# Substitutions in a minibinder against a sigma-70 region 2 protein

A tyrosine, with its broad ring and hydrogen-bonding hydroxyl, marks one helix of the site on our target, an RNA polymerase sigma-70 region 2 domain-containing protein from Chryseobacterium. The binder is a helical minibinder of 93 residues.

Target sequence: MKTNSIRKYSDNELHLLIQKKNKTAFTLLYEYYGSMIYGLAMHALKSKELADEIVELTFIKVWDSIHLFKLQKKTFCMWLVGLFIATAQDYLESKNIEFVFKNSGFPSFTFEIIGEKAC

Starting binder sequence: PPLTEDEEIERELRELLREAAEVYKRTGSADEAISAYFAEFFAVMLRVSKSFRKRVKEIFEEFIEEYRGTPLGSSFRTLYNILRGGQERRDRQ

Co-folded model of the target and the binder:
């Protein structure tokens, strides 16, 4: 369905609702930002399989981490990007995938895979 | 007379690219330029219809070429690739 840029909730409204564990707001967050995080993940990881998994894990982590958002003085979008980066690092480490994180300046960051053990 | 949705998208996208370029000129930082407007770039891209995607690519390429050889040109290319990747994800759904 094509939406003409009408969002039901602003970022400010979404984060407050998610803090209250509102499941509808969480679903809307994924609808609003899922493709953004996927685009970053595909650029950073060059792997659809890793991107798909890390996107899902990032949004699961939002649920547990939303209390930290206001403490970091970032826009919600940039906070979410930071959460993706941390989630990707944790995931790759948990799978014993060796990588080098390179940050040439936003949005140019990558996880260069050196060697994948048992992948 | 009011603009069509596609004409409004083009106007907004060009404005965002020019505003990012002004941040770059003032600060020397492509990072700051893109960061300042990333959410807005993404929001505009959500409105782009499949039939308008070729035009959006042409607009990005115009700015990429204008800033060829600078960090900003590279960052505009990366930004476009990220936004296109998100569109491909949405198309699968």
């Amino acid at each position: 369905m094509k939406t003409n840029s009408i969002r039901k909730y602003s970022d400010n409204e979404l984060h407050l609702l998610i803090q209250k564990k509102n499941k509808t707001a969480f679903t809307l967050l994924y609808e609003y930002y899922g493709s953004m995080i996927y685009g970053l993940a595909m650029h950073a990881l060059k792997s659809k399989e890793l991107a798909d998994e890390i996107v899902e894990l990032t949004f699961i982590k939002v649920w547990d981490s939303i209390h930290l958002f206001k403490l970091q003085k970032k826009t919600f979008c940039m906070w979410l990007v930071g959460l993706f980066i941390a989630t990707a690092q944790d995931y790759l480490e948990s799978k014993n995938i060796e990588f080098v994180f390179k940050n040439s300046g936003f949005p140019s960051f990558t996880f260069e895979i050196i060697g994948e053990k048992a992948c | 007379p009011p603009l069509t949705e596609d004409e409004e998208i083009e106007r907004e996208l060009r404005e965002l690219l020019r505003e990012a370029a002004e941040v770059y000129k003032r600060t020397g930082s492509a990072d700051e330029a893109i960061s300042a407007y990333f959410a807005e770039f993404f929001a505009v891209m959500l409105r782009v219809s499949k039939s308008f995607r070729k035009r959006v690519k042409e607009i990005f390429e115009e700015f990429i070429e204008e800033y060829r050889g600078t960090p900003l040109g590279s960052s505009f290319r990366t930004l476009y690739n990220i936004l296109r990747g998100g569109q491909e994800r949405r198309d699968r759904q």

That tyrosine is target Y38, and the site also includes acidic D52, nonpolar M36 and L40, and a loop bearing F106 and P107. Binder helices 2 and 4 face this surface. Each design is compared with the parent, the best design so far. All structures and binding effects here are computed, not measured.

## 1. E5Q + A39I + T78Y

With E5Q + A39I + T78Y, the binder is expected to bind far less tightly. In the parent, E5 makes no steady contact, A39 rests on target C77, and T78 meets target H43, P107 and S108. The larger side chains may crowd the interface, but the variant cannot be placed reliably, and no single substitution can be blamed.

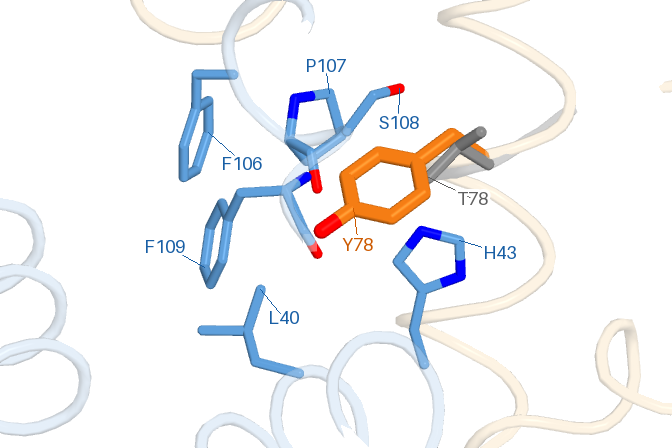
T78Y overlaid on the parent's pose near target H43, P107 and S108, with the old side chain gray, the new one orange and target residues blue. These views use one predicted model apiece and draw its polar contacts as dashes; the text goes by what most predictions agree on, which may be fewer bonds.

## 2. L79P

Variant L79P gives a large predicted affinity loss. Binder L79 only grazes target P107, and the variant has no dependable pose. Proline lacks a backbone amide hydrogen and probably disrupts helix 4.

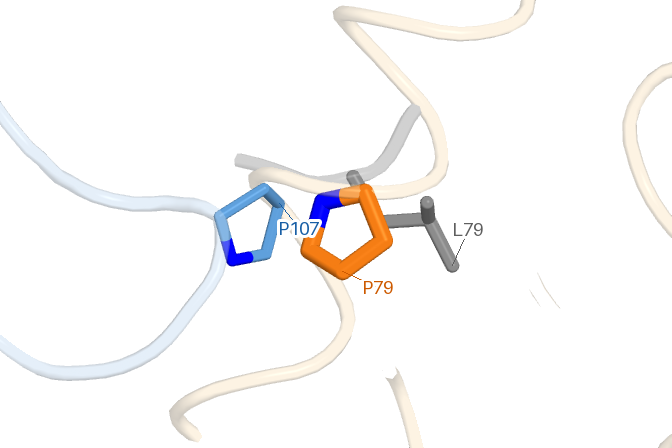
L79P beside target P107.

## 3. T78S

T78S is a probable improvement and enters the parent. The smaller helix 4 side chain leaves target H43 and only brushes P107 and S108. Binder F38 gains target P107, while binder I34 and F42 lose some packing. These mixed changes do not clearly explain the gain.

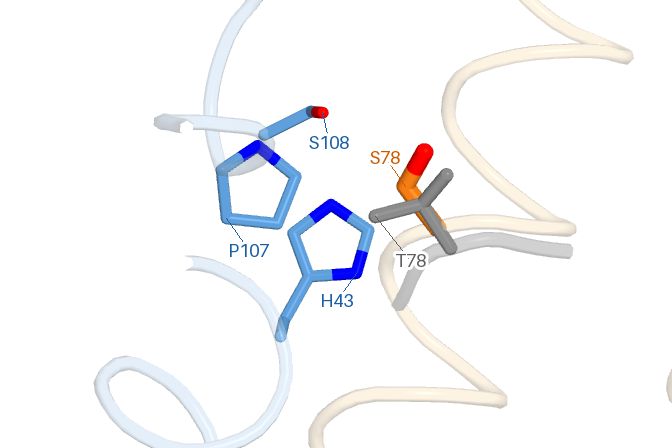
T78S with target H43, P107 and S108.

## 4. K50E

With K50E, binding is expected to weaken. Neither side chain at this helix 3 position steadily touches the target, so contacts offer no explanation.

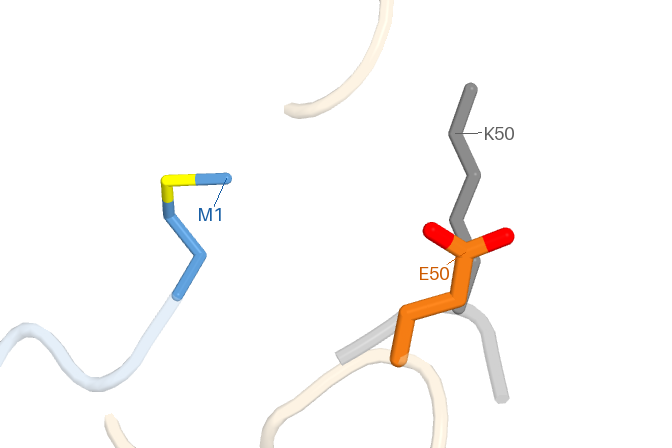
K50E with target M1.

## 5. I82L

Variant I82L brings a steep drop in predicted affinity. On helix 4, I82 sits against target G39, L40, H43 and P107. Leucine loses G39, the pose shifts, and binder R89 loses its hydrogen bond to target Y30. Isoleucine branches nearer the backbone, which may better fill the space beside the glycine.

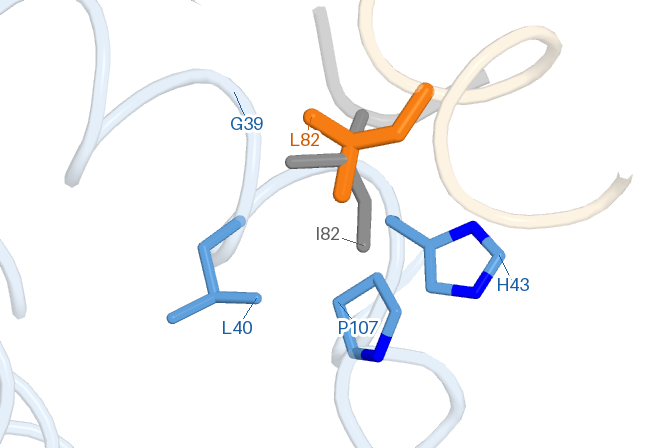
I82L among target G39, L40, H43 and P107.

## 6. R89E

R89E is a probable impairment, and a large one. On helix 4, R89 hydrogen-bonds to target Y30 and forms a salt bridge with target D52. Glutamate keeps only the packing against target Y38, and its charge likely repels D52. Binder R92 also loses its salt bridge to that aspartate.

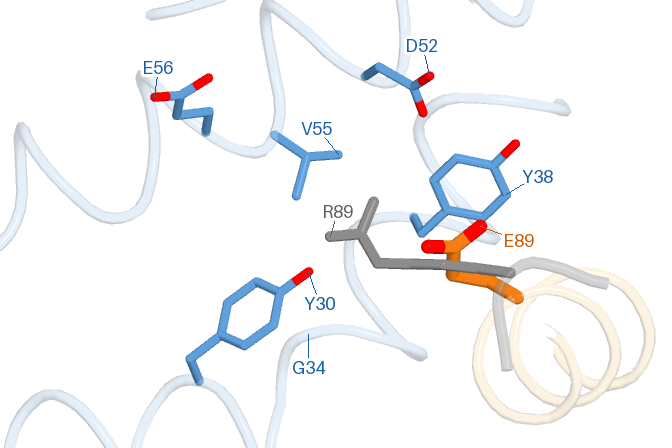
R89E with target Y30, Y38 and D52.

## 7. L46I

With L46I, much weaker binding is expected. On helix 2, leucine lightly touches target Y32 and S35, and isoleucine reaches only the latter. Binder R92 also loses target Y38 and D52, so the cost may be indirect.

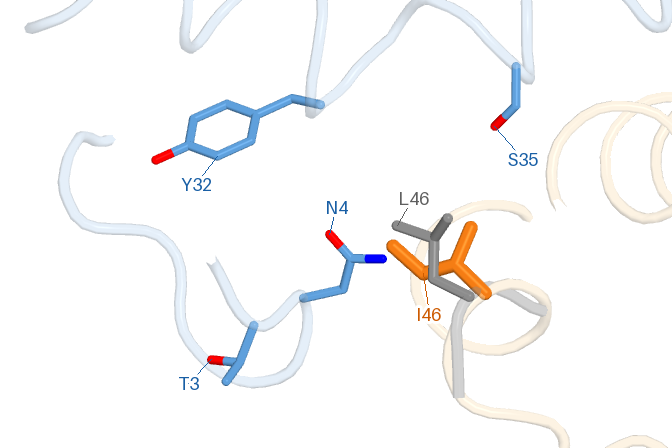
L46I near target Y32 and S35.

## 8. R90Q

Variant R90Q leaves predicted affinity about level and is not kept. Both side chains lie against target S35 from helix 4, suggesting that this contact needs no charge.

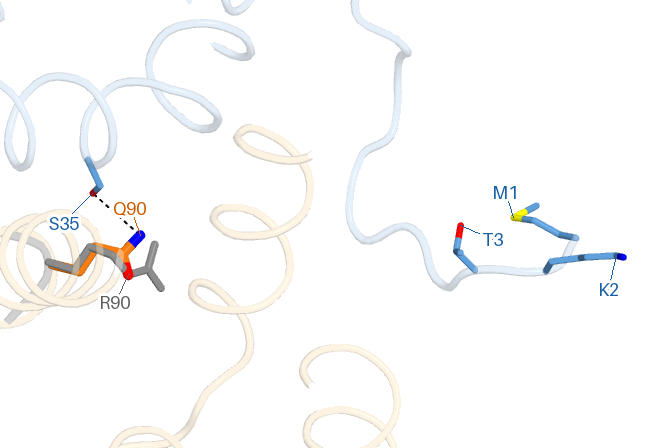
R90Q beside target S35.

## 9. R89Y

R89Y is a probable improvement and joins T78S in the parent. Tyrosine gives up the salt bridge to target D52 but still hydrogen-bonds to Y30, and its packing extends from target Y38 to G34 and S35. Binder R90 gains a hydrogen bond to target S35. A ring lying along this target helix plausibly outweighs the lost charge pair.

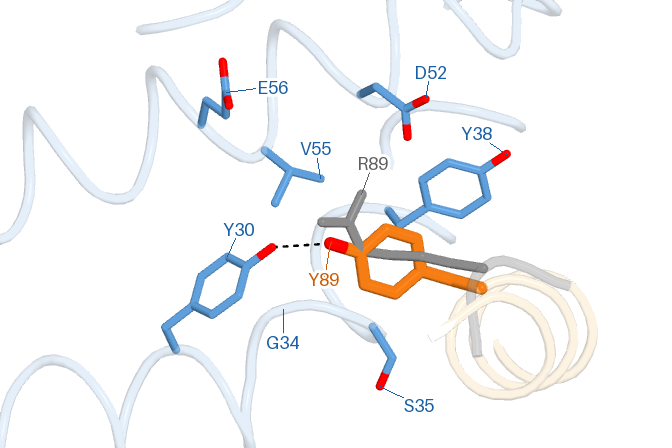
R89Y with target Y30, G34, S35, Y38 and D52.

## 10. I9V

With I9V, the binder is expected to bind about as tightly. Neither residue has a lasting target contact from helix 1, and the parent keeps isoleucine.

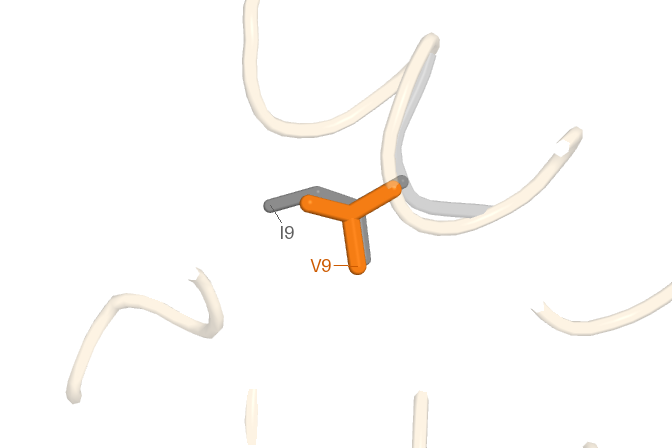
I9V, with no target residue near enough to draw.

## 11. R92L

Variant R92L shows a large predicted affinity loss. Near the end of helix 4, R92 leans on target Y38 and pairs with target D52. Leucine, shorter and uncharged, holds neither contact, which likely explains the drop.

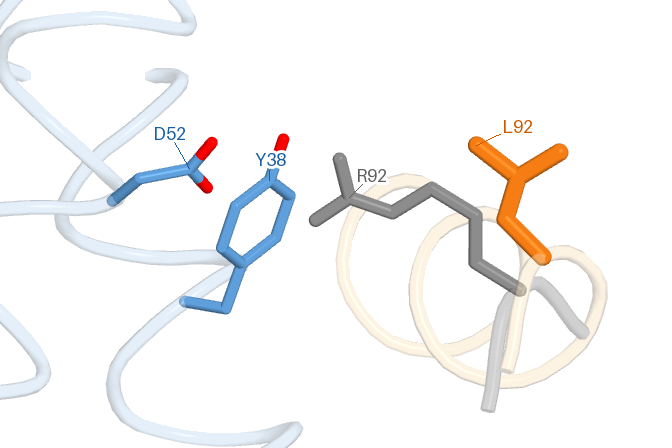
R92L with target Y38 and D52.

## 12. F38I + I82S + G86Q

F38I + I82S + G86Q is predicted to impair binding severely. On helix 2, I38 keeps target M36 and P107 but loses C77 and F106. On helix 4, S82 gains a hydrogen bond to the target P107 backbone but loses G39 and L40, while binder Q86 settles against target G39. The pose shifts. Reduced nonpolar packing is a plausible cause, though the three effects cannot be separated.

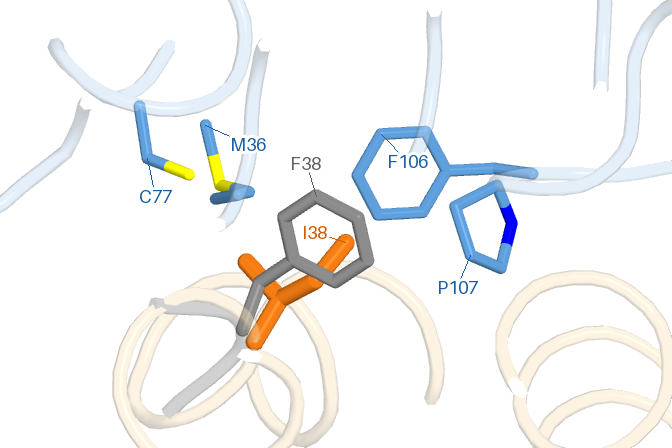
F38I, with the old binder overlaid on the new pose, among target M36, C77, F106 and P107.

## 13. R92M

With R92M, the binder is expected to bind less tightly. Methionine loses the salt bridge to target D52 and just skims target Y38. That remnant of contact may be why it costs less than leucine.

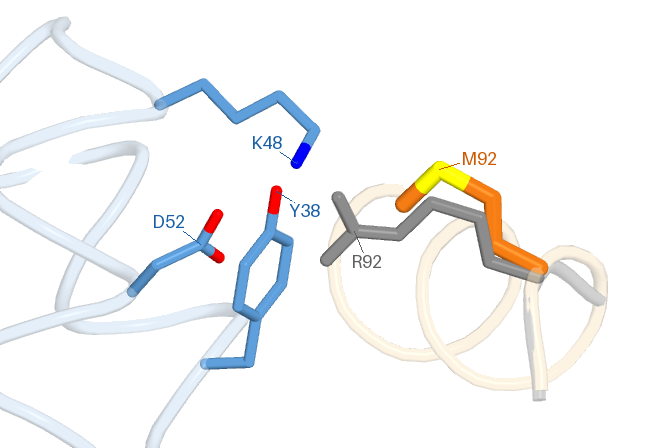
R92M with target Y38, K48 and D52.

## 14. R92W

Variant R92W sharply lowers predicted affinity. Tryptophan holds neither target Y38 nor D52, so bulk appears to be no replacement for arginine's reach and charge.

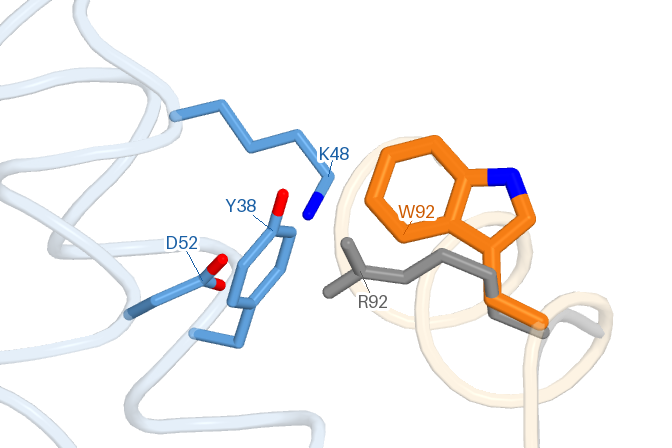
R92W with target Y38, K48 and D52.

## 15. R92Y

R92Y is a probable impairment, again a large one. The contacts with target Y38 and D52 disappear. The ring that suits binder position 89 finds no steady partner one helical turn along.

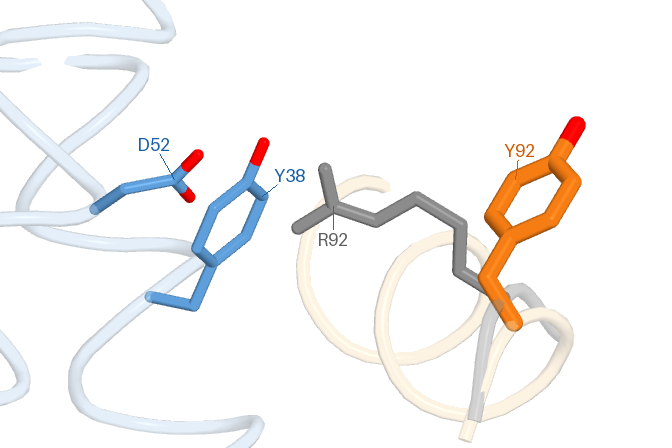
R92Y with target Y38 and D52.

## 16. D31E + F42L + R92E

With D31E + F42L + R92E, far weaker binding is expected. On helix 2, E31 preserves the hydrogen bond to the target F106 backbone, and L42 keeps target Y33 and M36 but loses Y32. Binder E92 gives up target Y38 and D52 and scarcely reaches K48. The earlier position 92 variants make R92E a likely contributor, but its share is not isolated.

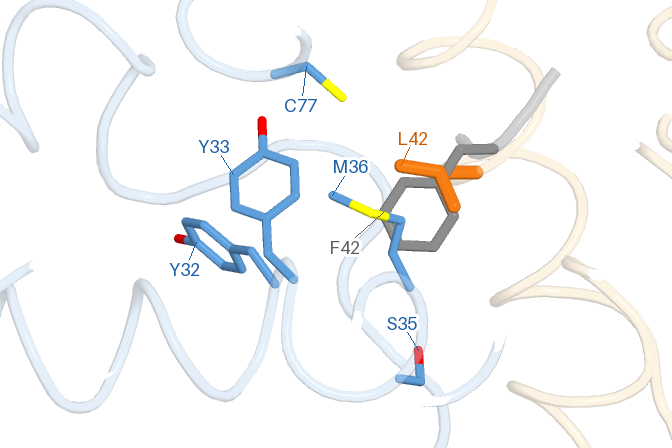
F42L with target Y32, Y33 and M36.

## 17. F42N + S78I + G85D

Variant F42N + S78I + G85D gives a predicted affinity gain, and all three substitutions are kept. Binder N42 trades ring packing on target Y32 and Y33 for a hydrogen bond to the Y32 backbone, while retaining target M36. Binder I78 fits against target H43, P107 and S108, where serine made only glancing contact. On helix 4, D85 rests on target Y38, which glycine hardly touched. The new hydrogen bond and fuller packing may both help, but no substitution can be credited alone.

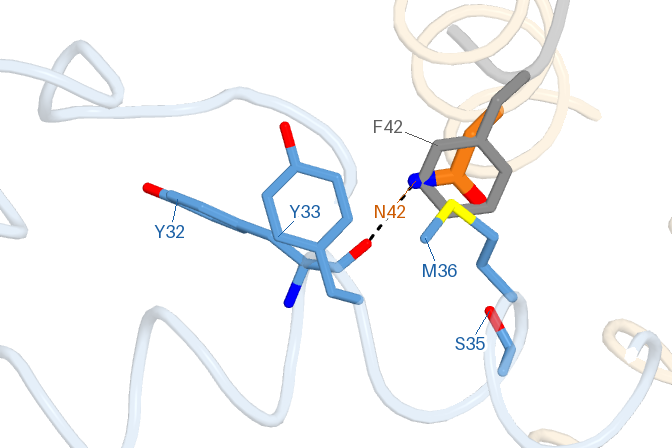
F42N with target Y32, Y33 and M36.

## The best design and what the target wants

Design 17 is the best overall, with far better predicted binding than the start. It differs from the start by F42N + T78I + G85D + R89Y.

Final binder sequence: PPLTEDEEIERELRELLREAAEVYKRTGSADEAISAYFAEFNAVMLRVSKSFRKRVKEIFEEFIEEYRGTPLGSSFRILYNILRDGQEYRDRQ

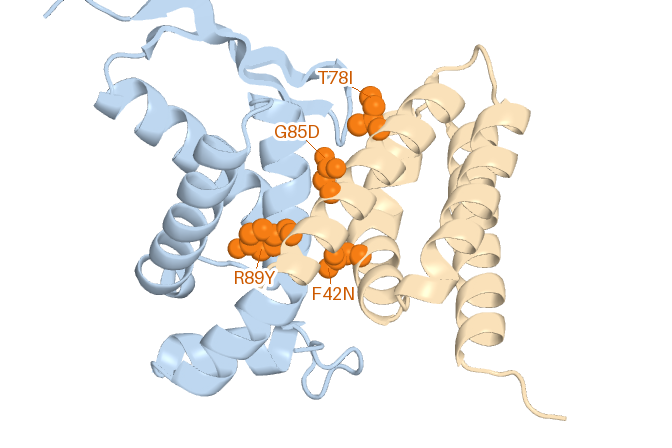
The final complex, with the target pale blue, the binder pale orange and side chains that differ from the start as orange spheres.

The predictions favor a nonpolar center with polar contacts around it. In the center, binder F38 spreads its ring across target M36, L40, C77, M78, V81 and F106, while binder I34 covers target F106 and P107. Binder position 82 prefers isoleucine to leucine against target G39 and L40. Binder D31 and N42 supply hydrogen bonds to the target backbone, and I78 adds packing, though none of these three is tested alone.

Around target Y38, the predictions favor tyrosine at binder position 89, to pack along the helix and hydrogen-bond to target Y30. They also favor arginine at binder position 92, which pairs with target D52 and outperforms every replacement tried. Binder positions 9 and 90 tolerate the substitutions sampled.

The predictions argue against proline at binder position 79, glutamate at 50 or 89, and nonpolar or aromatic residues at 92. They also warn against treating leucine and isoleucine as interchangeable, since the swap carries a large predicted cost at both 46 and 82.